The target is a DUF3850 domain-containing protein from Aeromonas.

Target sequence: MIHELKIAPCYFSAVESGEKTFEIRDNRDRGFQKGDLVVLKEYDRKVPIESFRFTGKQITKVITYVTNYEQQPGFVVFAMADPDQISKEHAV

Starting nanobody, numbered sequentially along the chain: QVQLQESGGGLVQAGGSLRLSCAASGSNVSSYVVGWYRQAPGKQRELVAVIAGRRTAYADSVKGRFTISRDNAKNTVYLQMDSLRPEDTAVYYCNANDRRRGSVAYWGQGTQVTVSS

This is the structural model for those sequences.
Amino acid sequence: MIHELKIAPCYFSAVESGEKTFEIRDNRDRGFQKGDLVVLKEYDRKVPIESFRFTGKQITKVITYVTNYEQQPGFVVFAMADPDQISKEHAV
Amino acid sequence: QVQLQESGGGLVQAGGSLRLSCAASGSNVSSYVVGWYRQAPGKQRELVAVIAGRRTAYADSVKGRFTISRDNAKNTVYLQMDSLRPEDTAVYYCNANDRRRGSVAYWGQGTQVTVSS
């Protein structure tokens, strides 16, 4: 499954740096599961014209773990990591 | 930076197949997450397939009919489209993003796919 998600610039920066390795999201209409790909699209709500809110930056992660423990109903926390790199398949 | 060129679009009858190519130059395509998007007239651009390292994923609308793949020797990502339907008619774009870092996406110019009934 592919999930496209909007993410505010401050959280995008934290994901990009590796500090933020998780997301907390409403899962009532998404079905986030381990192994799904997530495309995080940087989206600046401070920009008044909606068509300019997407900055053009994005980053793709793979979901590695999902839990709803201690969350409000319908919400999950999922962990995410960089996708596998194809170059491992060519290593000897 | 990477430059992308799509090819392989055209006119095909419903039930037919096409193979789109996204040829990369300037950088190894394997260092990128590559996505195929499509945009039909009057609709928003839709992500249909992604290849990221060894992983692939598909939109529900194309799952089981479309296959994304990568040939590192040719520096090219493919979209094999089988069992085509009129609703698959769109301009298809590939894009590439750095595998580990956020970056502005590199986009190709697009290739037209038209599926006649």

All structures and binding outcomes here are computational predictions, not measurements.

We begin with the starting nanobody as our template, the best design so far, and make Y58F in CDR2 and G102T in CDR3. This design is predicted to bind worse, so we keep neither mutation. Y58 only grazes the target's M1 and I2, while the backbone of G102 hydrogen-bonds to the target's E16. Threonine may restrict that backbone, but the variant has no reliable placement on the target, and we cannot separate the two effects.

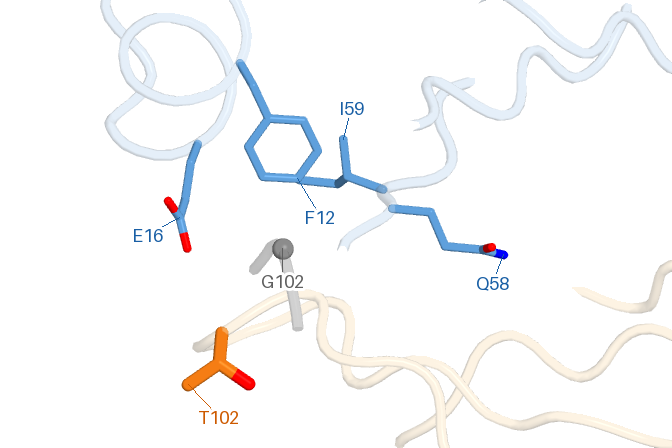
G102T laid onto the template's pose near target F12, E16, Q58 and I59, with the old side chain gray, the new one orange and target residues blue. These views use one predicted model apiece and draw its polar contacts as dashes; a bond that most other predictions lack is treated as absent in the text.

Next comes R55E in CDR2, which is predicted to bind worse. The template's arginine lies against the target's L37 and V62, and with glutamate the complex becomes uncertain. Arginine's long hydrocarbon stem can cover such hydrophobic residues while holding its charge clear. Glutamate is shorter and negative, and probably does this less well. R55 stays.

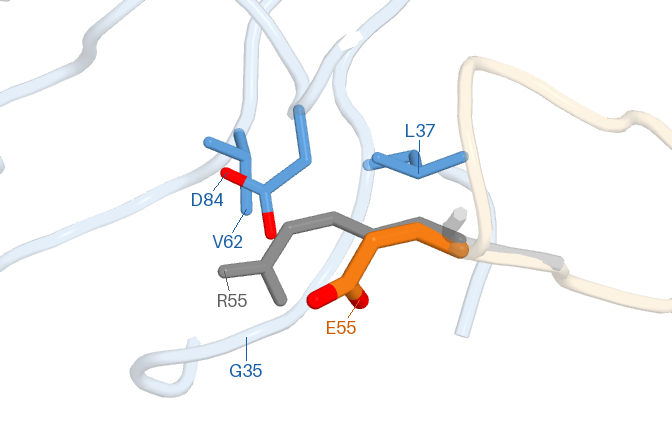
R55E laid onto the template's pose beside target L37, V62 and D84.

With R101S in CDR3, predicted binding is about the same. R101 brushes the target's E16, Q58 and I59, and serine brushes only E16, while the binder's N97 gains hydrogen bonds to target Q58. The arginine seems to contribute little, despite the acidic residue nearby. The template is unchanged.

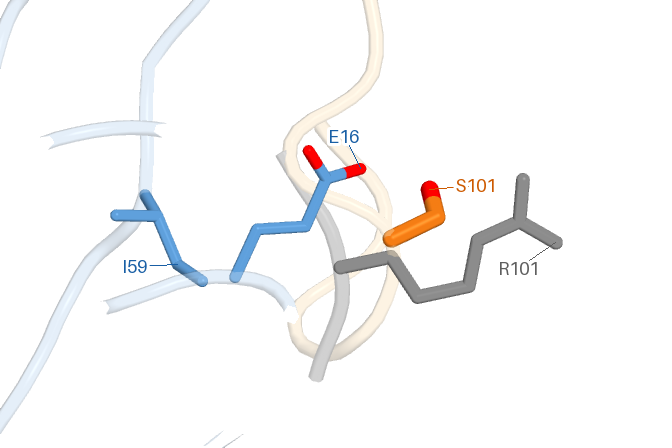
R101S near target E16 and I59.

Now we combine G53D and R55E in CDR2 with R100V and R101K in CDR3. The design is predicted to bind worse and is set aside. No dependable binding mode emerges. In the template, G53 sits just within reach of the target's D84, so aspartate could bring like charges together, while R100 and R101 make only glancing contacts. R55E, already unfavorable alone, may be explanation enough.

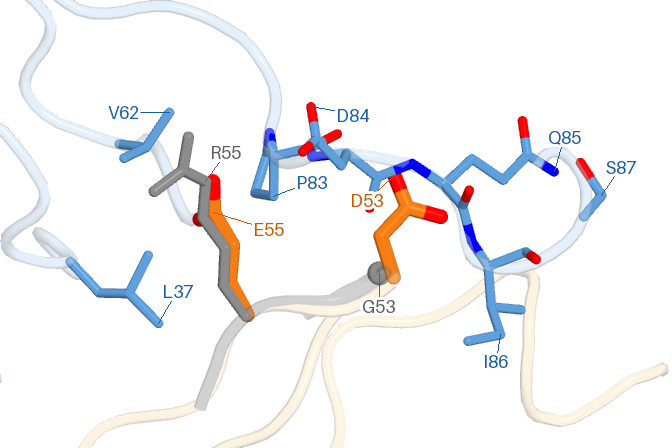
R55E and G53D laid onto the template's pose near target L37, V62, P83 and D84.

Pairing Y58F with N95R in CDR3 gives a design predicted to bind better. F58 grazes the target's M1 and I2 just as tyrosine did. The visible difference is at position 95: asparagine hardly reaches target Q58, whereas arginine rests against it and hydrogen-bonds both to it and to the backbone of target G56. That reach may help here, although neither mutation is tested alone. Both enter the template.

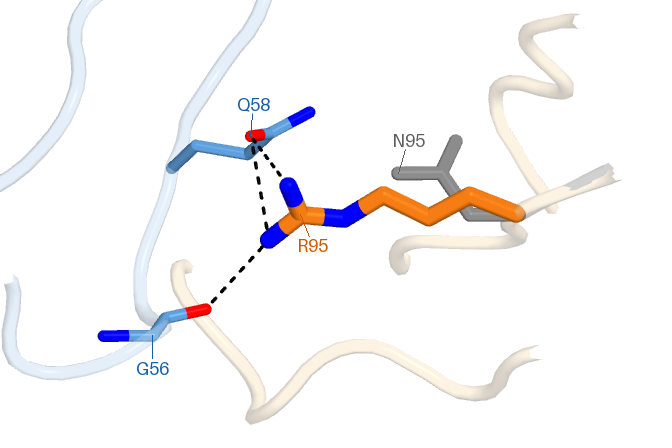
N95R beside target G56 and Q58.

The next design carries A52S and G53R in CDR2, and R99Q and S103N in CDR3. It is predicted to bind far better, and becomes the template. S52 keeps alanine's contact with the target's P83 and adds a hydrogen bond to D84. R53 now lies against that same aspartate and bonds to it through its backbone. The binder's R54 and R55 also gain hydrogen bonds to this target loop.

In CDR3, Q99 settles against the target's I59 and T60, which arginine only skimmed, and bonds to the T60 backbone. N103 hydrogen-bonds to target E16 and the Q58 backbone, where serine had merely brushed K57. The binder gives up its R95–Q58 and G102–E16 bonds and R55's contact with L37. Better-matched polar groups in both loops plausibly outweigh those losses, but the credit belongs to the set.

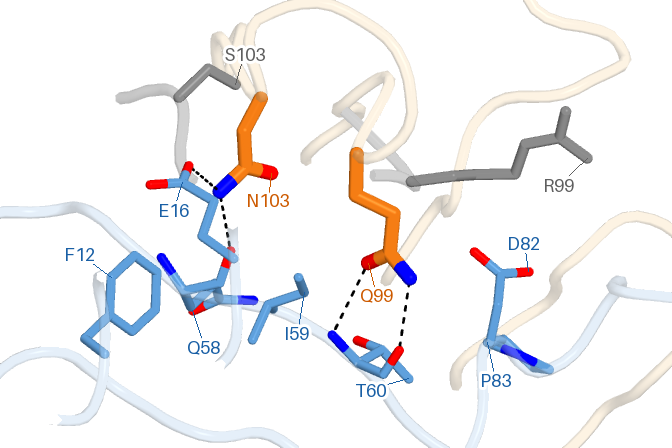
R99Q and S103N among target F12, E16, Q58, I59 and T60.

We then try V33L in CDR1, R55E and A57P in CDR2, and R100I in CDR3. The prediction is far worse binding, so the template stands. The variant cannot be placed with confidence. R100 has no consistent contact to lose, but the others do: V33 meets the target's T60, A57 meets I2 and L37, and R55 covers V62 and P83 and bonds to the P83 backbone. Disturbing any of these could be costly.

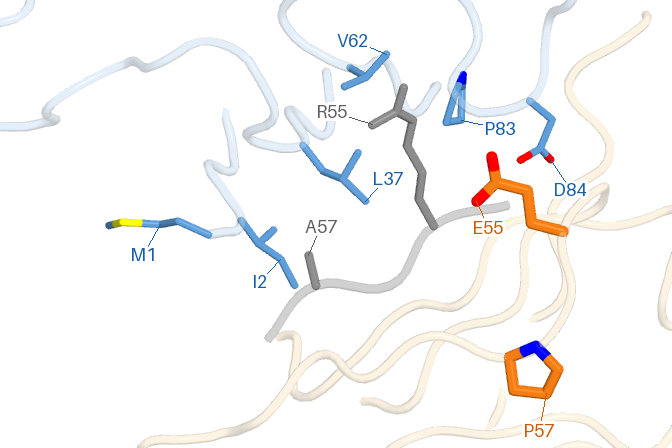
R55E and A57P laid onto the template's pose near target I2, L37, V62 and P83.

A57Y with A59V, both in CDR2, is predicted to bind far worse, and we discard it. A57 fits against the target's I2 and L37, and A59 lightly touches I2. Larger side chains might crowd this hydrophobic patch, though without a trustworthy structure of the variant that remains an inference.

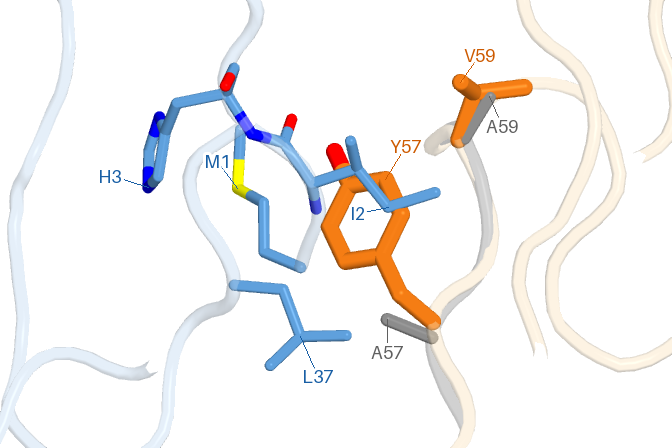
A57Y and A59V laid onto the template's pose near target M1, I2, H3 and L37.

On its own, R54G in CDR2 is predicted to bind worse. Arginine lies along the target's D84 and I86, and its backbone hydrogen-bonds to D84. Glycine retains only a faint contact with D84. Even the backbone bond disappears, which suggests that the side chain helps hold the loop in position. We keep R54.

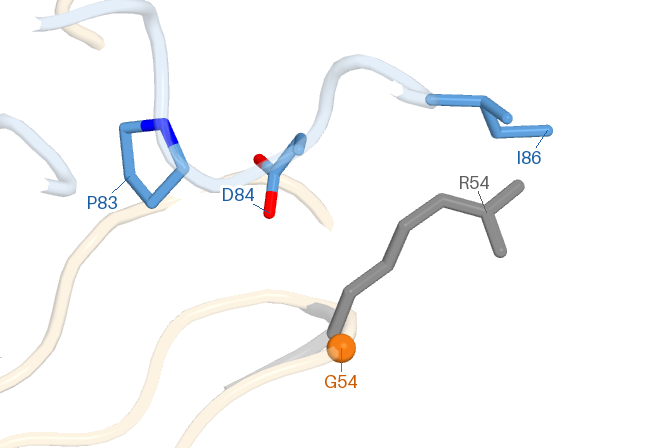
R54G beside target P83, D84 and I86.

For R55V, the design is predicted to bind worse. Valine touches the target's L37 but gives up V62, P83 and the hydrogen bond to the P83 backbone. The neighboring R54 loses its backbone bond to target D84 too. Hydrophobicity alone seems insufficient: both valine and glutamate lack arginine's length and hydrogen-bond donors. R55 remains.

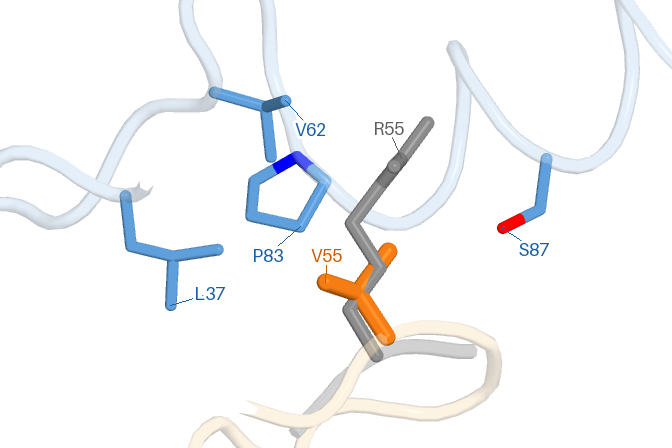
R55V near target L37, V62 and P83.

Now take R95N, restoring the original residue. This design is predicted to bind better and becomes the template. Arginine lies against target Q58 and bonds to the G56 backbone, while asparagine instead bonds directly to Q58. The binder's framework residue Y37 switches its hydrogen bond from Q58 to target K41, R55 regains L37, and N103 loses a bond to the Q58 backbone. Arginine arrived in an earlier template and has since lost its own bond to Q58, so the preference here may depend on the surrounding residues.

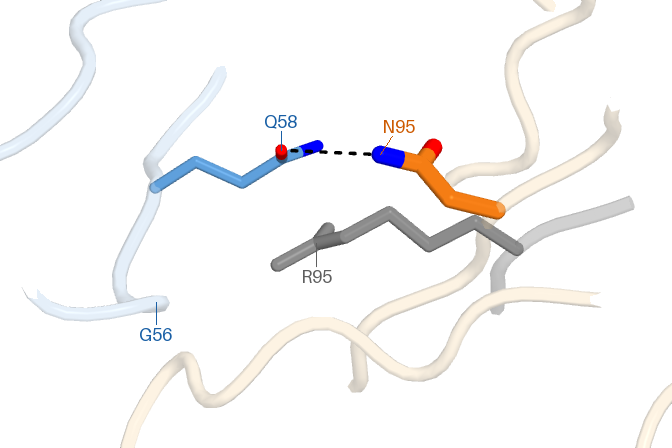
R95N beside target G56 and Q58.

Next we put V50A, S52V and A59L in CDR2 together with N97D in CDR3. The design is predicted to bind far worse, and none is retained. Shrinking V50 all but removes its contact with the target's I2 and L37, and L59 still only grazes I2. V52 keeps P83 but has no hydroxyl for target D84, and R53 and R54 lose their backbone bonds to that aspartate as well. D97 touches target Q58 without asparagine's bond to its backbone. New contacts from the binder's G102 to E16 and V104 to G56 apparently cannot compensate.

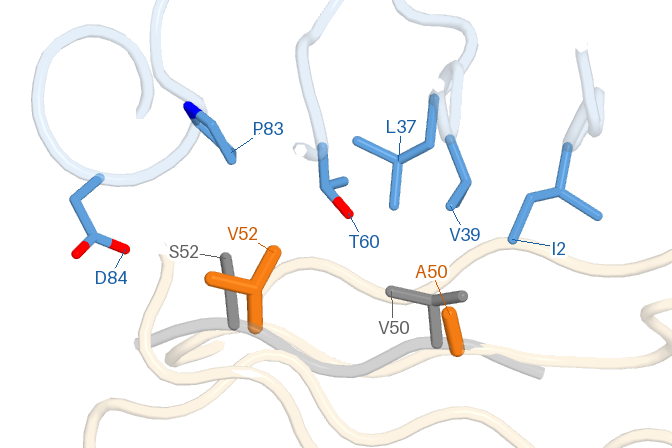
S52V and V50A near target I2, L37, P83 and D84.

N97V alone is predicted to bind better, so valine joins the template. Asparagine's hydrogen bond to the target's Q58 backbone gives way to a nonpolar contact with that residue, and the binder's Y37 recovers its bond to Q58. A compact, uncharged side chain may fit better here while its neighbors supply the hydrogen bonds.

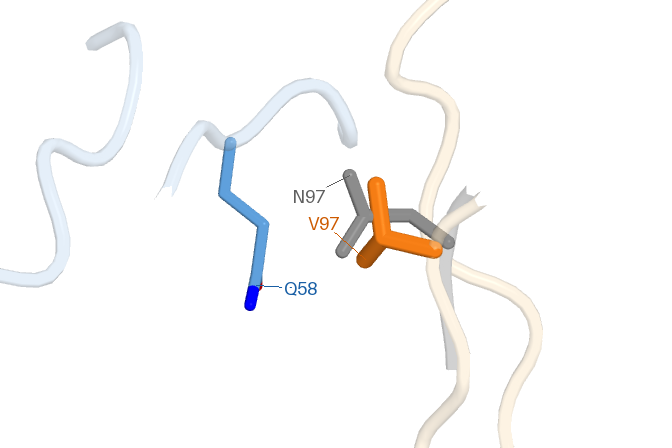
N97V against target Q58.

Combining A57P with N103K yields a design predicted to bind far worse, and we leave both out. Proline preserves the contacts with target I2 and L37. Lysine still meets target F12 and I59 and keeps the backbone pairing with Q58, but touches E16 without asparagine's hydrogen bond, despite their opposite charges. The binder's Y37 also loses its bond to Q58. These modest changes do not fully explain so large a drop, and proline may strain the backbone.

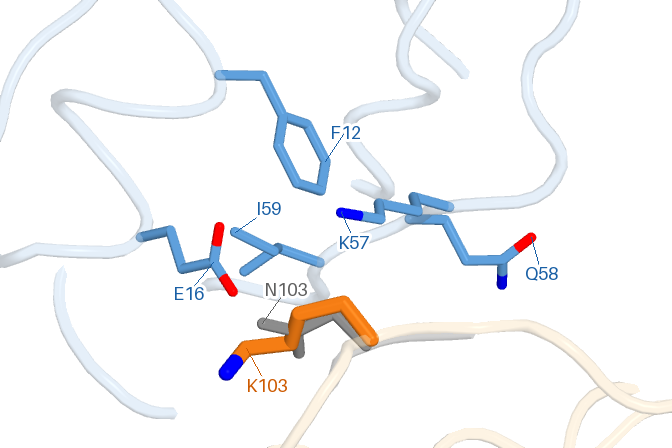
N103K among target F12, E16, Q58 and I59.

With F58L in CDR2 and A105G in CDR3, the design is predicted to bind worse. In the template, F58 now forms a backbone-to-backbone hydrogen bond with the target's I2, whereas leucine only skims M1 and I2. G105 keeps the backbone bond to target G56 but loses alanine's contact with Q58. Either loss could matter, and the template stays.

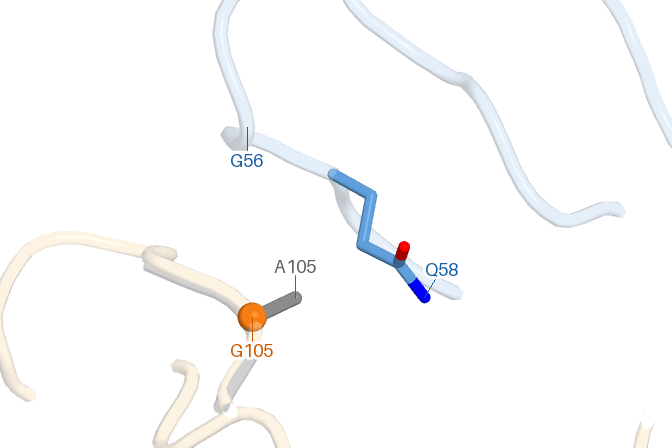
A105G beside target G56 and Q58.

We turn to V33A, A57P, V97T and N103S, a design predicted to bind far worse and not adopted. Its position on the target is unresolved. Alanine may fall short of the target's T60, threonine puts a hydroxyl into the contact with Q58, and serine may not reach E16. Every design containing A57P fares far worse, but proline always comes with other mutations.

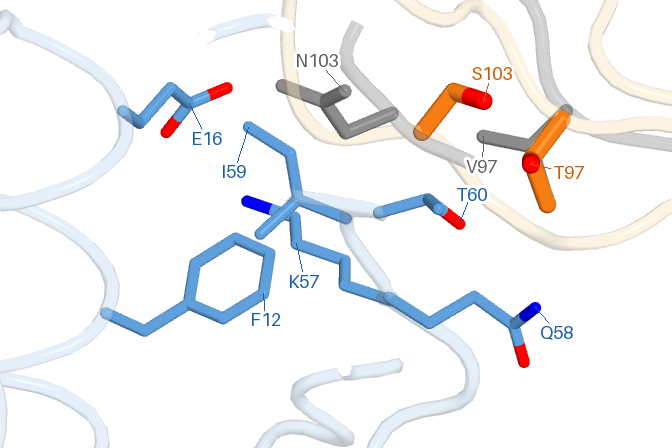
N103S and V97T laid onto the template's pose near target F12, E16, Q58 and I59.

The best design overall is therefore the template established by N97V. It carries A52S, G53R, Y58F, N97V, R99Q and S103N, and is predicted to bind far better than the start, with a confidently modelled interface.

Its sequence: QVQLQESGGGLVQAGGSLRLSCAASGSNVSSYVVGWYRQAPGKQRELVAVISRRRTAFADSVKGRFTISRDNAKNTVYLQMDSLRPEDTAVYYCNAVDQRRGNVAYWGQGTQVTVSS

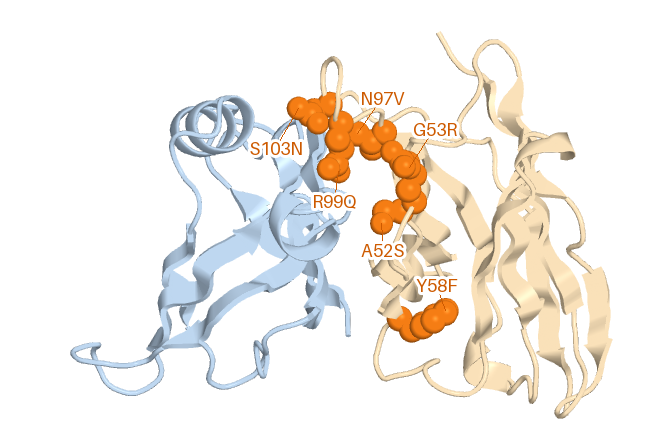
The whole final complex, with the target pale blue, the binder pale orange and side chains that differ from the start as orange spheres.

So what does this target want? Over its hydrophobic strand residues I2, L37 and V39, the predictions favor a close nonpolar fit from the binder's L47, V50 and small A57, with F58 pairing its backbone with I2. At the target loop holding P83, D84 and I86, they favor a small hydroxyl at binder position 52 and arginines at 53, 54 and 55. The evidence is most direct for R54 and R55, since replacing either alone worsens predicted binding.

Along the target's G56 to T60, the predictions favor compact valines at binder positions 33 and 97, backbone pairing from N103 and A105, and neutral hydrogen-bonding side chains: Y37, N95 and Q99, with N103 reaching across to target E16. Binder position 101 appears tolerant.

The predictions argue against acidic or short residues at binder position 55 and glycine at 54. More tentatively, because these mutations come only in combinations, they disfavor proline or bulk at 57, shrinking V50, and replacing S52 or N103 with residues that lose their hydrogen bonds to the target's D84 and E16.